# Reading a minibinder's interface with a Nudix protein

The target is a Nudix hydrolase domain-containing protein from Oscillospiraceae.

Target sequence: MSNRFYAVCGILEIGGKILFVRHTYGPAKERILIPGGYVKENELPTDAIRRELFEETGVSAEADSVFAVQFRTQQWIIVFKLKYISGDPKSDGYENSEVLLLTPDEAVKRGDITNMSRAILNAYINDRDNTLNKGAYRSISLKNEIFEIFGI

Starting minibinder sequence: MTRDEVIDRIARFLDRYMGDKTRKFQMDALFRYASGGKVDADFIEFLKRPLFGKPRDGSVSLEARYELRDIVIAFVSGSASDEEIARRLRALG

Predicted structure:
Amino acid sequence: MSNRFYAVCGILEIGGKILFVRHTYGPAKERILIPGGYVKENELPTDAIRRELFEETGVSAEADSVFAVQFRTQQWIIVFKLKYISGDPKSDGYENSEVLLLTPDEAVKRGDITNMSRAILNAYINDRDNTLNKGAYRSISLKNEIFEIFGI
Amino acid sequence: MTRDEVIDRIARFLDRYMGDKTRKFQMDALFRYASGGKVDADFIEFLKRPLFGKPRDGSVSLEARYELRDIVIAFVSGSASDEEIARRLRALG
């Protein structure tokens, strides 16, 4: 199956709080979730989450570790743990109606959080450092190509 | 053209013709439909908004962007056959 539903999302902590967005459309309409989107053709997943986060919230961050992965038959989702760089969180007014900063304990208890975001937050509360970190390994056969590896 | 080829081609046009915000919510609808889910009336109304943004293909006409939006809506609503969708996609390029 030739599907292009490769997705990324990111856990971003700013001052002890996690950044969420409230969707205005689709199955997650009026729910809050961690920000994310789809990987473009010829785009690294780390570039994709950086782009999507900035577009949705005005925030710049780095994606230097993988927190979780989800595989479905037509989609995979990479959940990054992000590191804040700059920007004041602000709604884009279209995809989301608001940007929220919530403590992990507050977020996991909300009735309007998505099931996936709740599961991610429960795991984050349990062990936020259980990650695959960006590694320094370089392949000899890929030395001239854009290349990122996590966990080694 | 198979259903999977239709989906792939729509996604490629979205990447070229739509700004990143528009691409995201149109891809969400495409994924919902491709996964066997229902794209409800509220979501269809949202897709009709002409929020096209800045295209990756700077030569794309506004007419082509409206047609792509309409193709997505017709596809995810089930209001057109896969053959009709494929024909409209070929007309886009």
């Amino acid at each position: 199956m030739s599907n292009r539903f490769y997705a990324v999302c990111g856990i971003l902590e700013i001052g002890g709080k996690i950044l969420f967005v409230r969707h205005t459309y689709g199955p997650a309409k009026e729910r809050i979730l961690i920000p994310g989107g789809y990987v473009k053709e010829n785009e690294l997943p780390t570039d994709a989450i950086r782009r999507e986060l900035f577009e949705e919230t005005g925030v710049s961050a780095e994606a230097d570790s993988v927190f979780a992965v989800q595989f479905r038959t037509q989609q995979w989702i990479i959940v990054f743990k992000l590191k804040y760089i700059s920007g004041d969180p602000k709604s884009d007014g279209y995809e989301n109606s608001e940007v929220l900063l919530l403590t992990p304990d507050e977020a996991v208890k909300r009735g309007d959080i998505t099931n996936m975001s709740r599961a991610i937050l429960n795991a984050y509360i349990n062990d936020r450092d259980n990650t695959l970190n960006k590694g320094a390994y370089r392949s000899i056969s890929l030395k001239n190509e854009i290349f990122e590896i996590f966990g080694i | 053209m198979t259903r999977d080829e239709v989906i792939d081609r729509i996604a490629r046009f979205l990447d070229r013709y739509m700004g990143d915000k528009t691409r995201k919510f149109q891809m969400d609808a495409l994924f919902r439909y491709a996964s066997g889910g229902k794209v409800d009336a509220d979501f269809i109304e949202f897709l009709k908004r002409p929020l096209f943004g800045k295209p990756r293909d700077g030569s794309v006409s506004l007419e082509a962007r409206y047609e792509l939006r309409d193709i997505v809506i017709a596809f995810v609503s089930g209001s057109a056959s896969d053959e009709e969708i494929a024909r409209r996609l070929r007309a886009l390029g």

All structures and binding effects here are computational predictions, with no experimental measurements behind them.

## Helix 3 and the loop beyond it

The first mutant combines F46D and F52E. On the binder's helix 3, F46 rests against the target's Y25, while F52, in the following loop, has no lasting contact. Consider the pair together: it tends to improve predicted binding.

D46 still meets target Y25 and adds a salt bridge to target K29, and E52 settles against target Y94. Elsewhere, binder K24 pairs with target E95, and binder R49 hydrogen-bonds to the backbone of target T24. Better charge pairing may explain the gain, though neither mutation can be credited alone. Both carry forward into the running best.

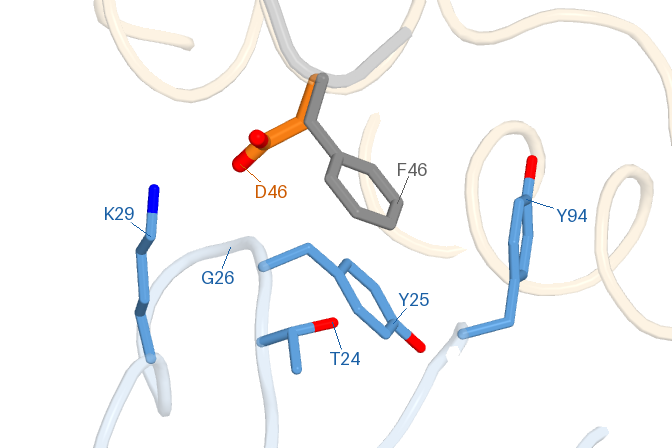
F46D, with the old side chain in gray, the new one in orange, and target residues including Y25 and K29 in blue. Only one of the repeated predictions is pictured each time, with dashes for its possible hydrogen bonds; a bond that most other predictions lack is treated as absent in the text.

R49E reverses a charge in the binder's loop. The arginine lies against target Y94 and hydrogen-bonds to its backbone, as well as to the backbone and side chain of target T24. Judged against the running best, R49E confers greatly diminished predicted binding.

E49 finds no stable partner, and binder D46 loses its hold on target Y25. Glutamate is shorter and cannot donate hydrogen bonds as arginine does, which probably undoes this attachment. R49 stays.

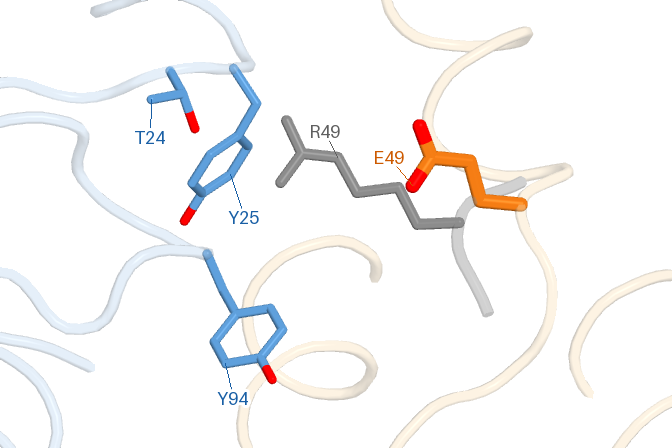
R49E beside target residues T24, Y25 and Y94.

## Across the three helices

D8I and D15L make two acidic positions on helix 1 hydrophobic. Binder D8 hydrogen-bonds to target S2 and forms a salt bridge with target R4, while binder D15 sits near the like-charged target E41. It is the pair that is judged here, and predicted binding worsens sharply.

The mutant cannot be placed on the target with confidence, so there are no new contacts to interpret. Losing the polar contacts of D8 may outweigh any relief from repulsion at position 15. Neither mutation is kept.

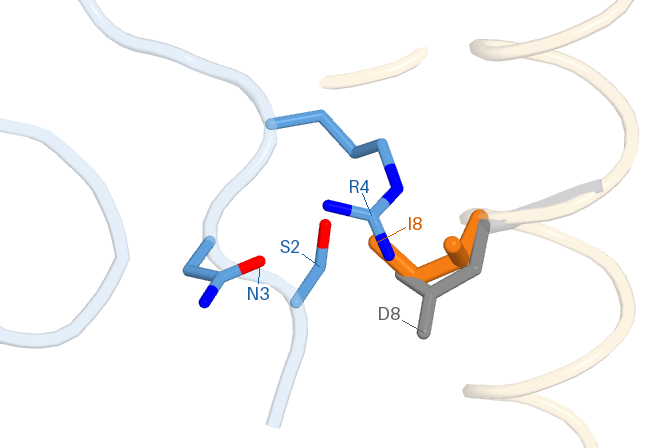
D8I, overlaid on the earlier design's pose, near target residues S2, N3 and R4.

On helix 2, R23N comes with R32Y. Binder R23 hydrogen-bonds to the backbone of target V39 and touches target K40, close to the positive charge of target R51. Binder R32 leans on target P27. For this binder, the two mutations are predicted to help binding.

N23 makes no lasting contact, and Y32 keeps the place against target P27. Removing a positive charge near basic residues could help, as could setting an aromatic ring against proline, but the effects cannot be separated. Both mutations carry forward.

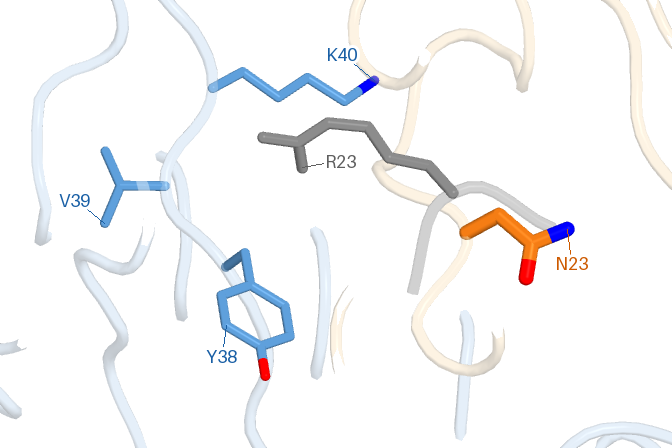
R23N alongside target residues Y38, V39 and K40.

F43L replaces a helix 3 ring that lies across the target's Y25, G26 and P27. Relative to the running best, it greatly weakens the modelled association.

L43 only grazes target G26, and binder D28 loses its hydrogen bond and packing with target Y25. A broad, flat ring seems to cover this target loop in a way that branched leucine cannot. F43 stays.

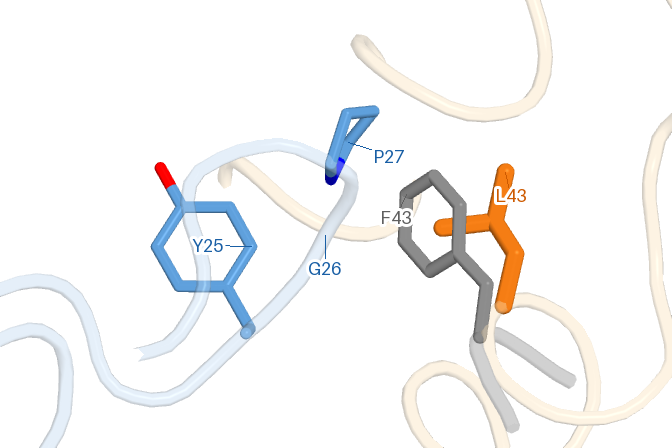
F43L against target residues Y25, G26 and P27.

D4Y puts an aromatic ring near the start of helix 1, where the aspartate has no regular partner. The binder bearing D4Y is expected to stick to the target less well than the running best.

Y4 touches target N3 and makes a backbone hydrogen bond with it. These added contacts do not explain the decline, and the mutation is dropped.

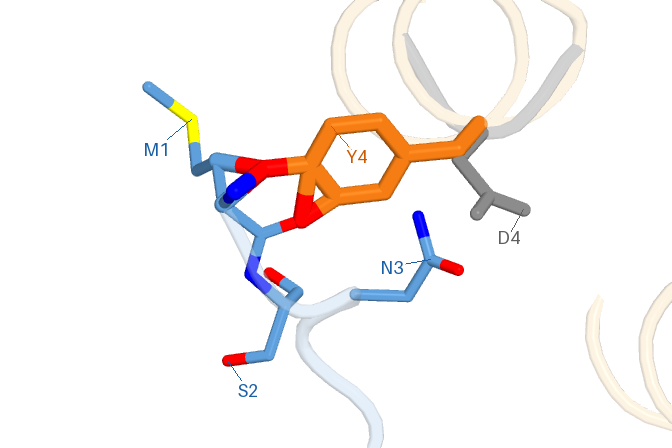
D4Y near target residues M1, S2 and N3.

F25I changes a helix 2 residue that touches the target's Y25, Y94 and E95. Consider this smaller side chain, which tends to improve binding in the predictions.

I25 contacts only target Y25. Meanwhile, binder D20 gains packing against target R51 and binder R49 regains a hydrogen bond to the target T24 backbone, although binder K24 loses a salt bridge to target E52. Less bulk may let the surrounding residues seat more comfortably. F25I joins the running best.

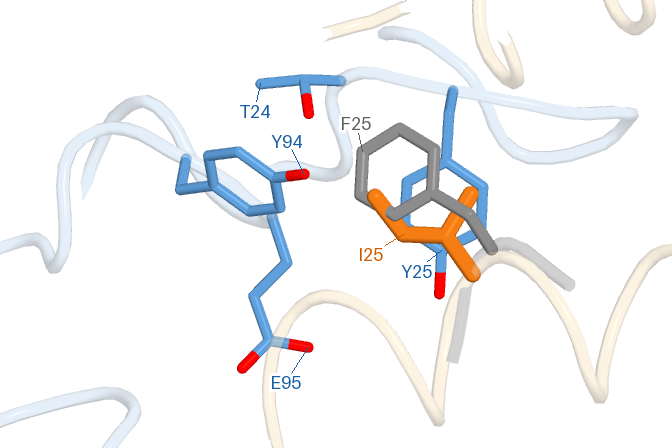
F25I among target residues T24, Y25, Y94 and E95.

F43M swaps the binder's ring over target Y25, G26 and P27 for a flexible hydrophobic chain. Judged against the running best, it confers diminished predicted binding.

Of those target residues, M43 retains only P27. The penalty is smaller than with leucine, but both results suggest that hydrophobicity alone does not replace the ring's shape. F43 is retained.

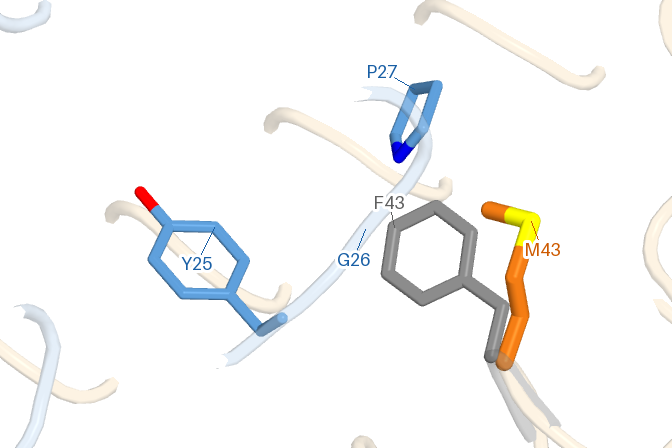
F43M beside target residues Y25, G26 and P27.

## The face of helix 2

K21L and D28W both add hydrophobic surface to helix 2. Binder K21 touches target Y94, while binder D28 nestles against target Y25 and Y38 and hydrogen-bonds to each. It is their combined effect that is computed, and binding becomes much worse.

L21 reaches target E55, D92 and Y94, and W28 meets target H23, Y25 and P27. The hydrogen bonds to the tyrosines disappear, however, and binder K24 loses contact with target Y38. The new packing probably fails to repay those losses. Both mutations are discarded.

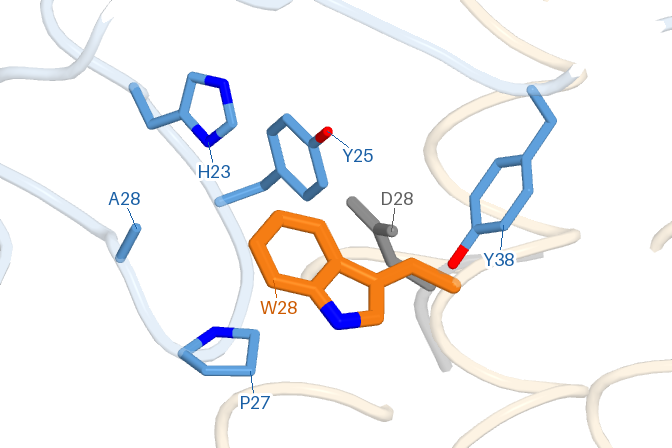
D28W with target residues including H23, Y25, P27 and Y38.

D28F changes that same aspartate, the hydrogen-bonding partner of target Y25 and Y38, on its own. For this binder, D28F is predicted to hinder binding severely.

F28 lies against target Y25 and P27 but leaves Y38 and hydrogen-bonds to neither tyrosine. Here the damage traces to position 28 alone. The tyrosines appear to want an acceptor for their hydroxyl groups more than another aromatic neighbor, so D28 stays.

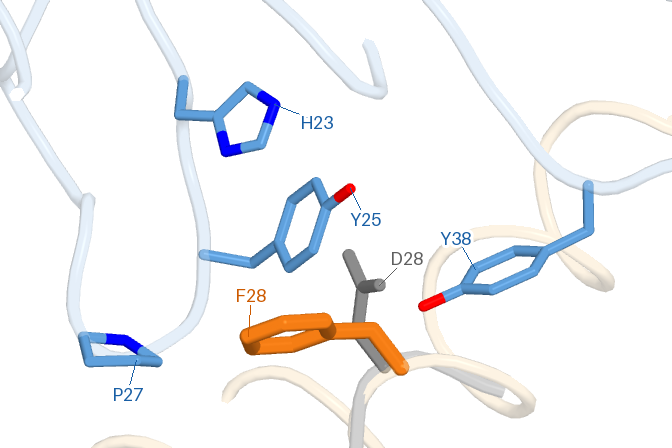
D28F among target residues H23, Y25, P27 and Y38.

The next mutant pairs A34Y on helix 2 with R49P in the loop. Binder A34 touches target F5 and makes a backbone hydrogen bond with target Q74, while R49 bonds to target T24 and Y94. Relative to the running best, the pair greatly weakens the predicted association.

Y34 keeps target F5 and both touches and hydrogen-bonds to Q74. P49 has no lasting contact, and neighboring binder P50 loses its backbone bond to target Y94. Given the R49E result, the loop is the likelier cause, though A34Y is not tested alone. Neither is kept.

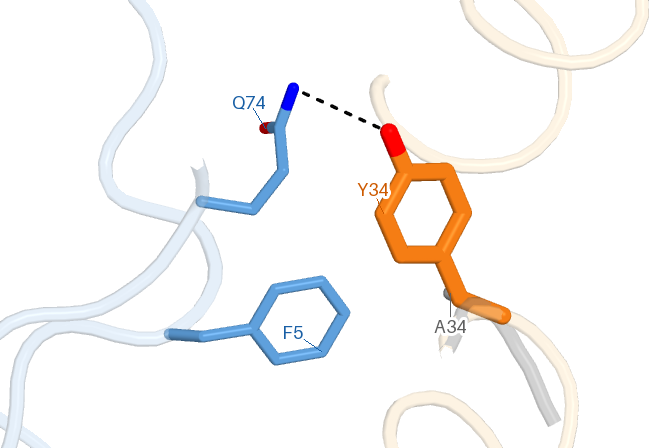
A34Y next to target residues F5 and Q74.

F31M replaces a helix 2 ring that sits against the target's F5, R72 and Q75. The binder bearing F31M is predicted to stick about as well as the running best.

M31 holds on to target F5 and Q75, and binder S35 picks up a hydrogen bond to target R72. Methionine apparently supplies enough packing here, perhaps helped by that new bond. With no clear gain, F31 remains.

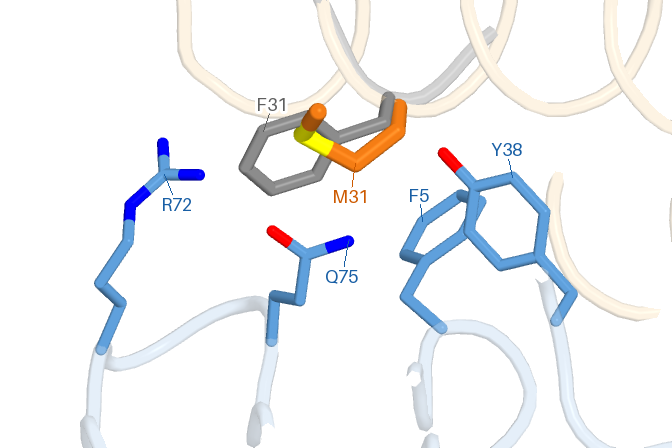
F31M surrounded by target residues F5, Y38, R72 and Q75.

M27K on helix 2 is combined with D46Q on helix 3. Binder M27 spans target F5 and Y38. Binder D46 touches target Y25, hydrogen-bonds to the target G26 backbone and pairs with target K29. Consider these mutations together, which tend to worsen predicted binding.

K27 keeps only target Y38, and Q46 only target Y25. A charged lysine may suit the aromatic patch poorly, and neutral glutamine cannot form the salt bridge, so either could contribute. Binder K21 gains contacts, evidently too little to compensate. Both mutations are left behind.

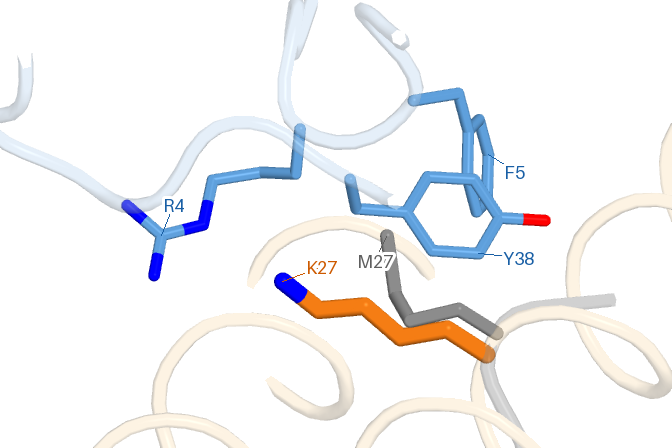
M27K near target residues R4, F5 and Y38.

## The binder's loop and the edge of helix 1

Y32N and P50I alter helix 2 and the loop. Binder Y32 rests on target P27, and binder P50 makes a backbone hydrogen bond with target Y94. Judged against the running best, the pair confers far weaker predicted binding.

N32 hardly reaches target P27. I50 touches target Y94 without the backbone bond, while binder R49 loses its hydrogen bonds to target T24 and Y94 and ends up near the like-charged target K29. Proline may hold the loop in a shape that aims R49, although the lost ring at position 32 could also matter. Neither mutation carries forward.

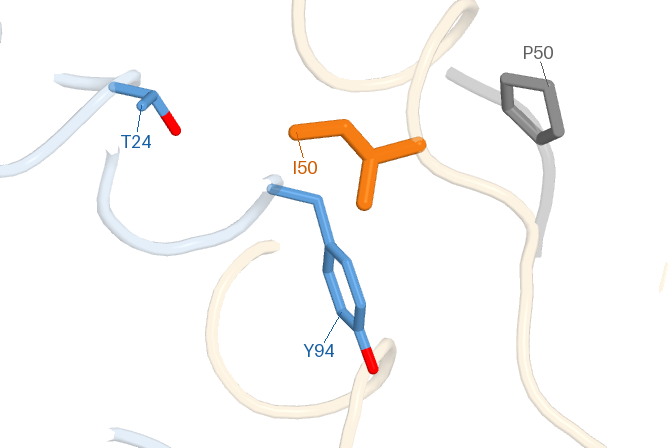
P50I beside target residues T24 and Y94.

D4N removes the charge from a helix 1 residue that only brushes target R4. It is a small change in chemistry, and predicted binding holds about level.

N4 has no consistent contact. This peripheral position seems not to need its charge, even though the bulkier tyrosine fares worse here. The running best keeps D4.

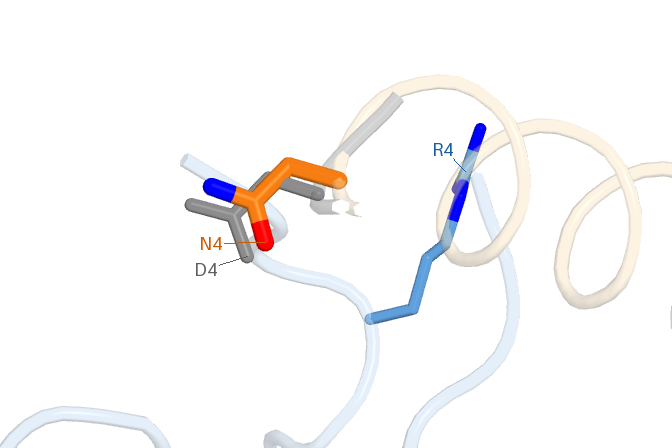
D4N near target residue R4.

## Around the target's Y25 and Y38

F43E and R49K change the helix 3 ring covering target Y25, G26 and P27 and the loop arginine bonded to target T24 and Y94. For this binder, the combination is expected to hinder binding greatly.

E43 only skims target G26 and P27, and K49 scarcely reaches target T24 and Y94. Lysine keeps the positive charge without reproducing the hydrogen bonds, which suggests that arginine's reach and geometry matter. Since changing F43 alone is also costly, the loss cannot be assigned to one position. Both are dropped.

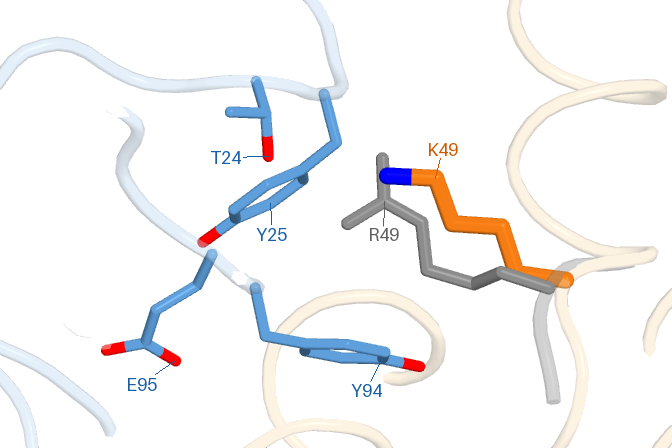
R49K with target residues T24, Y25, Y94 and E95.

D15S removes the helix 1 charge near target E41, while D28I replaces the helix 2 aspartate bonded to target Y25 and Y38. Relative to the running best, the pair substantially weakens the computed association, and by a wide margin.

S15 has no stable partner, and I28 touches both tyrosines without hydrogen-bonding to them. The binder shifts on the target, and its D20 loses the salt bridge to target R51. As with D28F, missing hydrogen bonds are a plausible cause, though D15S may contribute. Neither is retained.

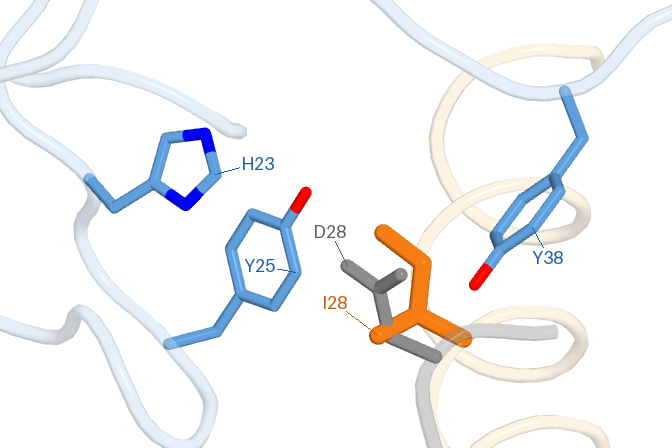
D28I beside target residues H23, Y25 and Y38.

M27L and F43S change the helix 2 methionine against target F5 and Y38 and the helix 3 ring against target Y25, G26 and P27. The binder bearing both is predicted to stick less well than the running best.

L27 preserves the methionine's contacts, but S43 makes only glancing contact with target G26, and binder D42 loses its salt bridge to target K29. The missing ring is the likelier cause. The contacts do not explain why this mutant suffers less than F43L. Neither mutation is kept.

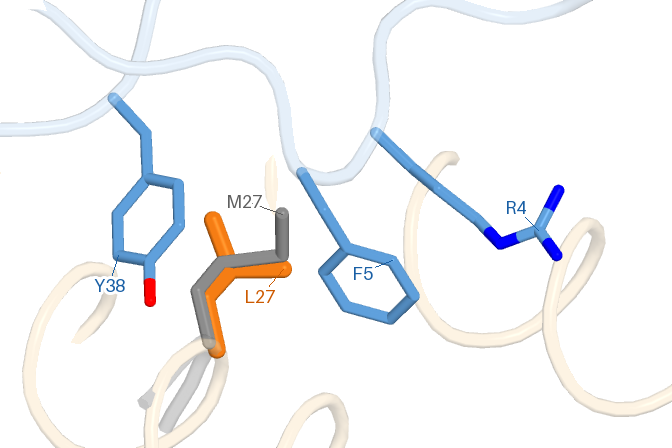
M27L against target residues R4, F5 and Y38.

## The whole interface

The best design overall carries R23N, F25I, R32Y, F46D and F52E, and its predicted binding is far better than that of the starting design, with a confidently modelled interface.

Final sequence: MTRDEVIDRIARFLDRYMGDKTNKIQMDALFYYASGGKVDADFIEDLKRPLEGKPRDGSVSLEARYELRDIVIAFVSGSASDEEIARRLRALG

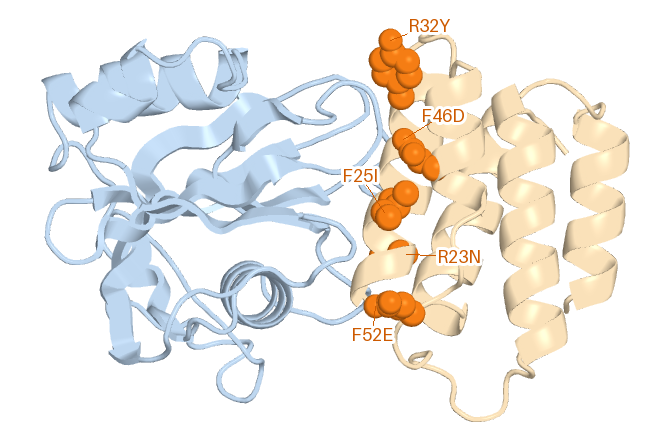
The final complex, with the target in pale blue, the binder in pale orange, and side chains that differ from the start as orange spheres.

The predictions favor a binder that engages the target's T24 to P27 loop, along with its Y38 and Y94, through distinct kinds of side chain. Binder position 28 wants an aspartate to hydrogen-bond with target Y25 and Y38. Position 43 wants a flat phenylalanine ring across target Y25, G26 and P27. Position 49 wants an arginine that reaches target T24 and Y94, probably supported by proline at 50.

Around these anchors, the predictions prefer isoleucine to phenylalanine at binder position 25. Evidence from paired mutations also supports an acid at 46 facing target K29, glutamate at 52, a neutral residue at 23, a ring at 32 and a hydrophobic side chain at 27. Binder D20 and K24 supply salt bridges in the model but are never varied. Position 31 tolerates methionine, and position 4 tolerates asparagine.

The changes to avoid are hydrophobic replacements for binder D28, loss of the ring at 43, substitutions for R49, tyrosine at 4, and making D8 and D15 hydrophobic together. On this target, the predictions favor preserving well-placed hydrogen bonds over trading them for extra hydrophobic surface.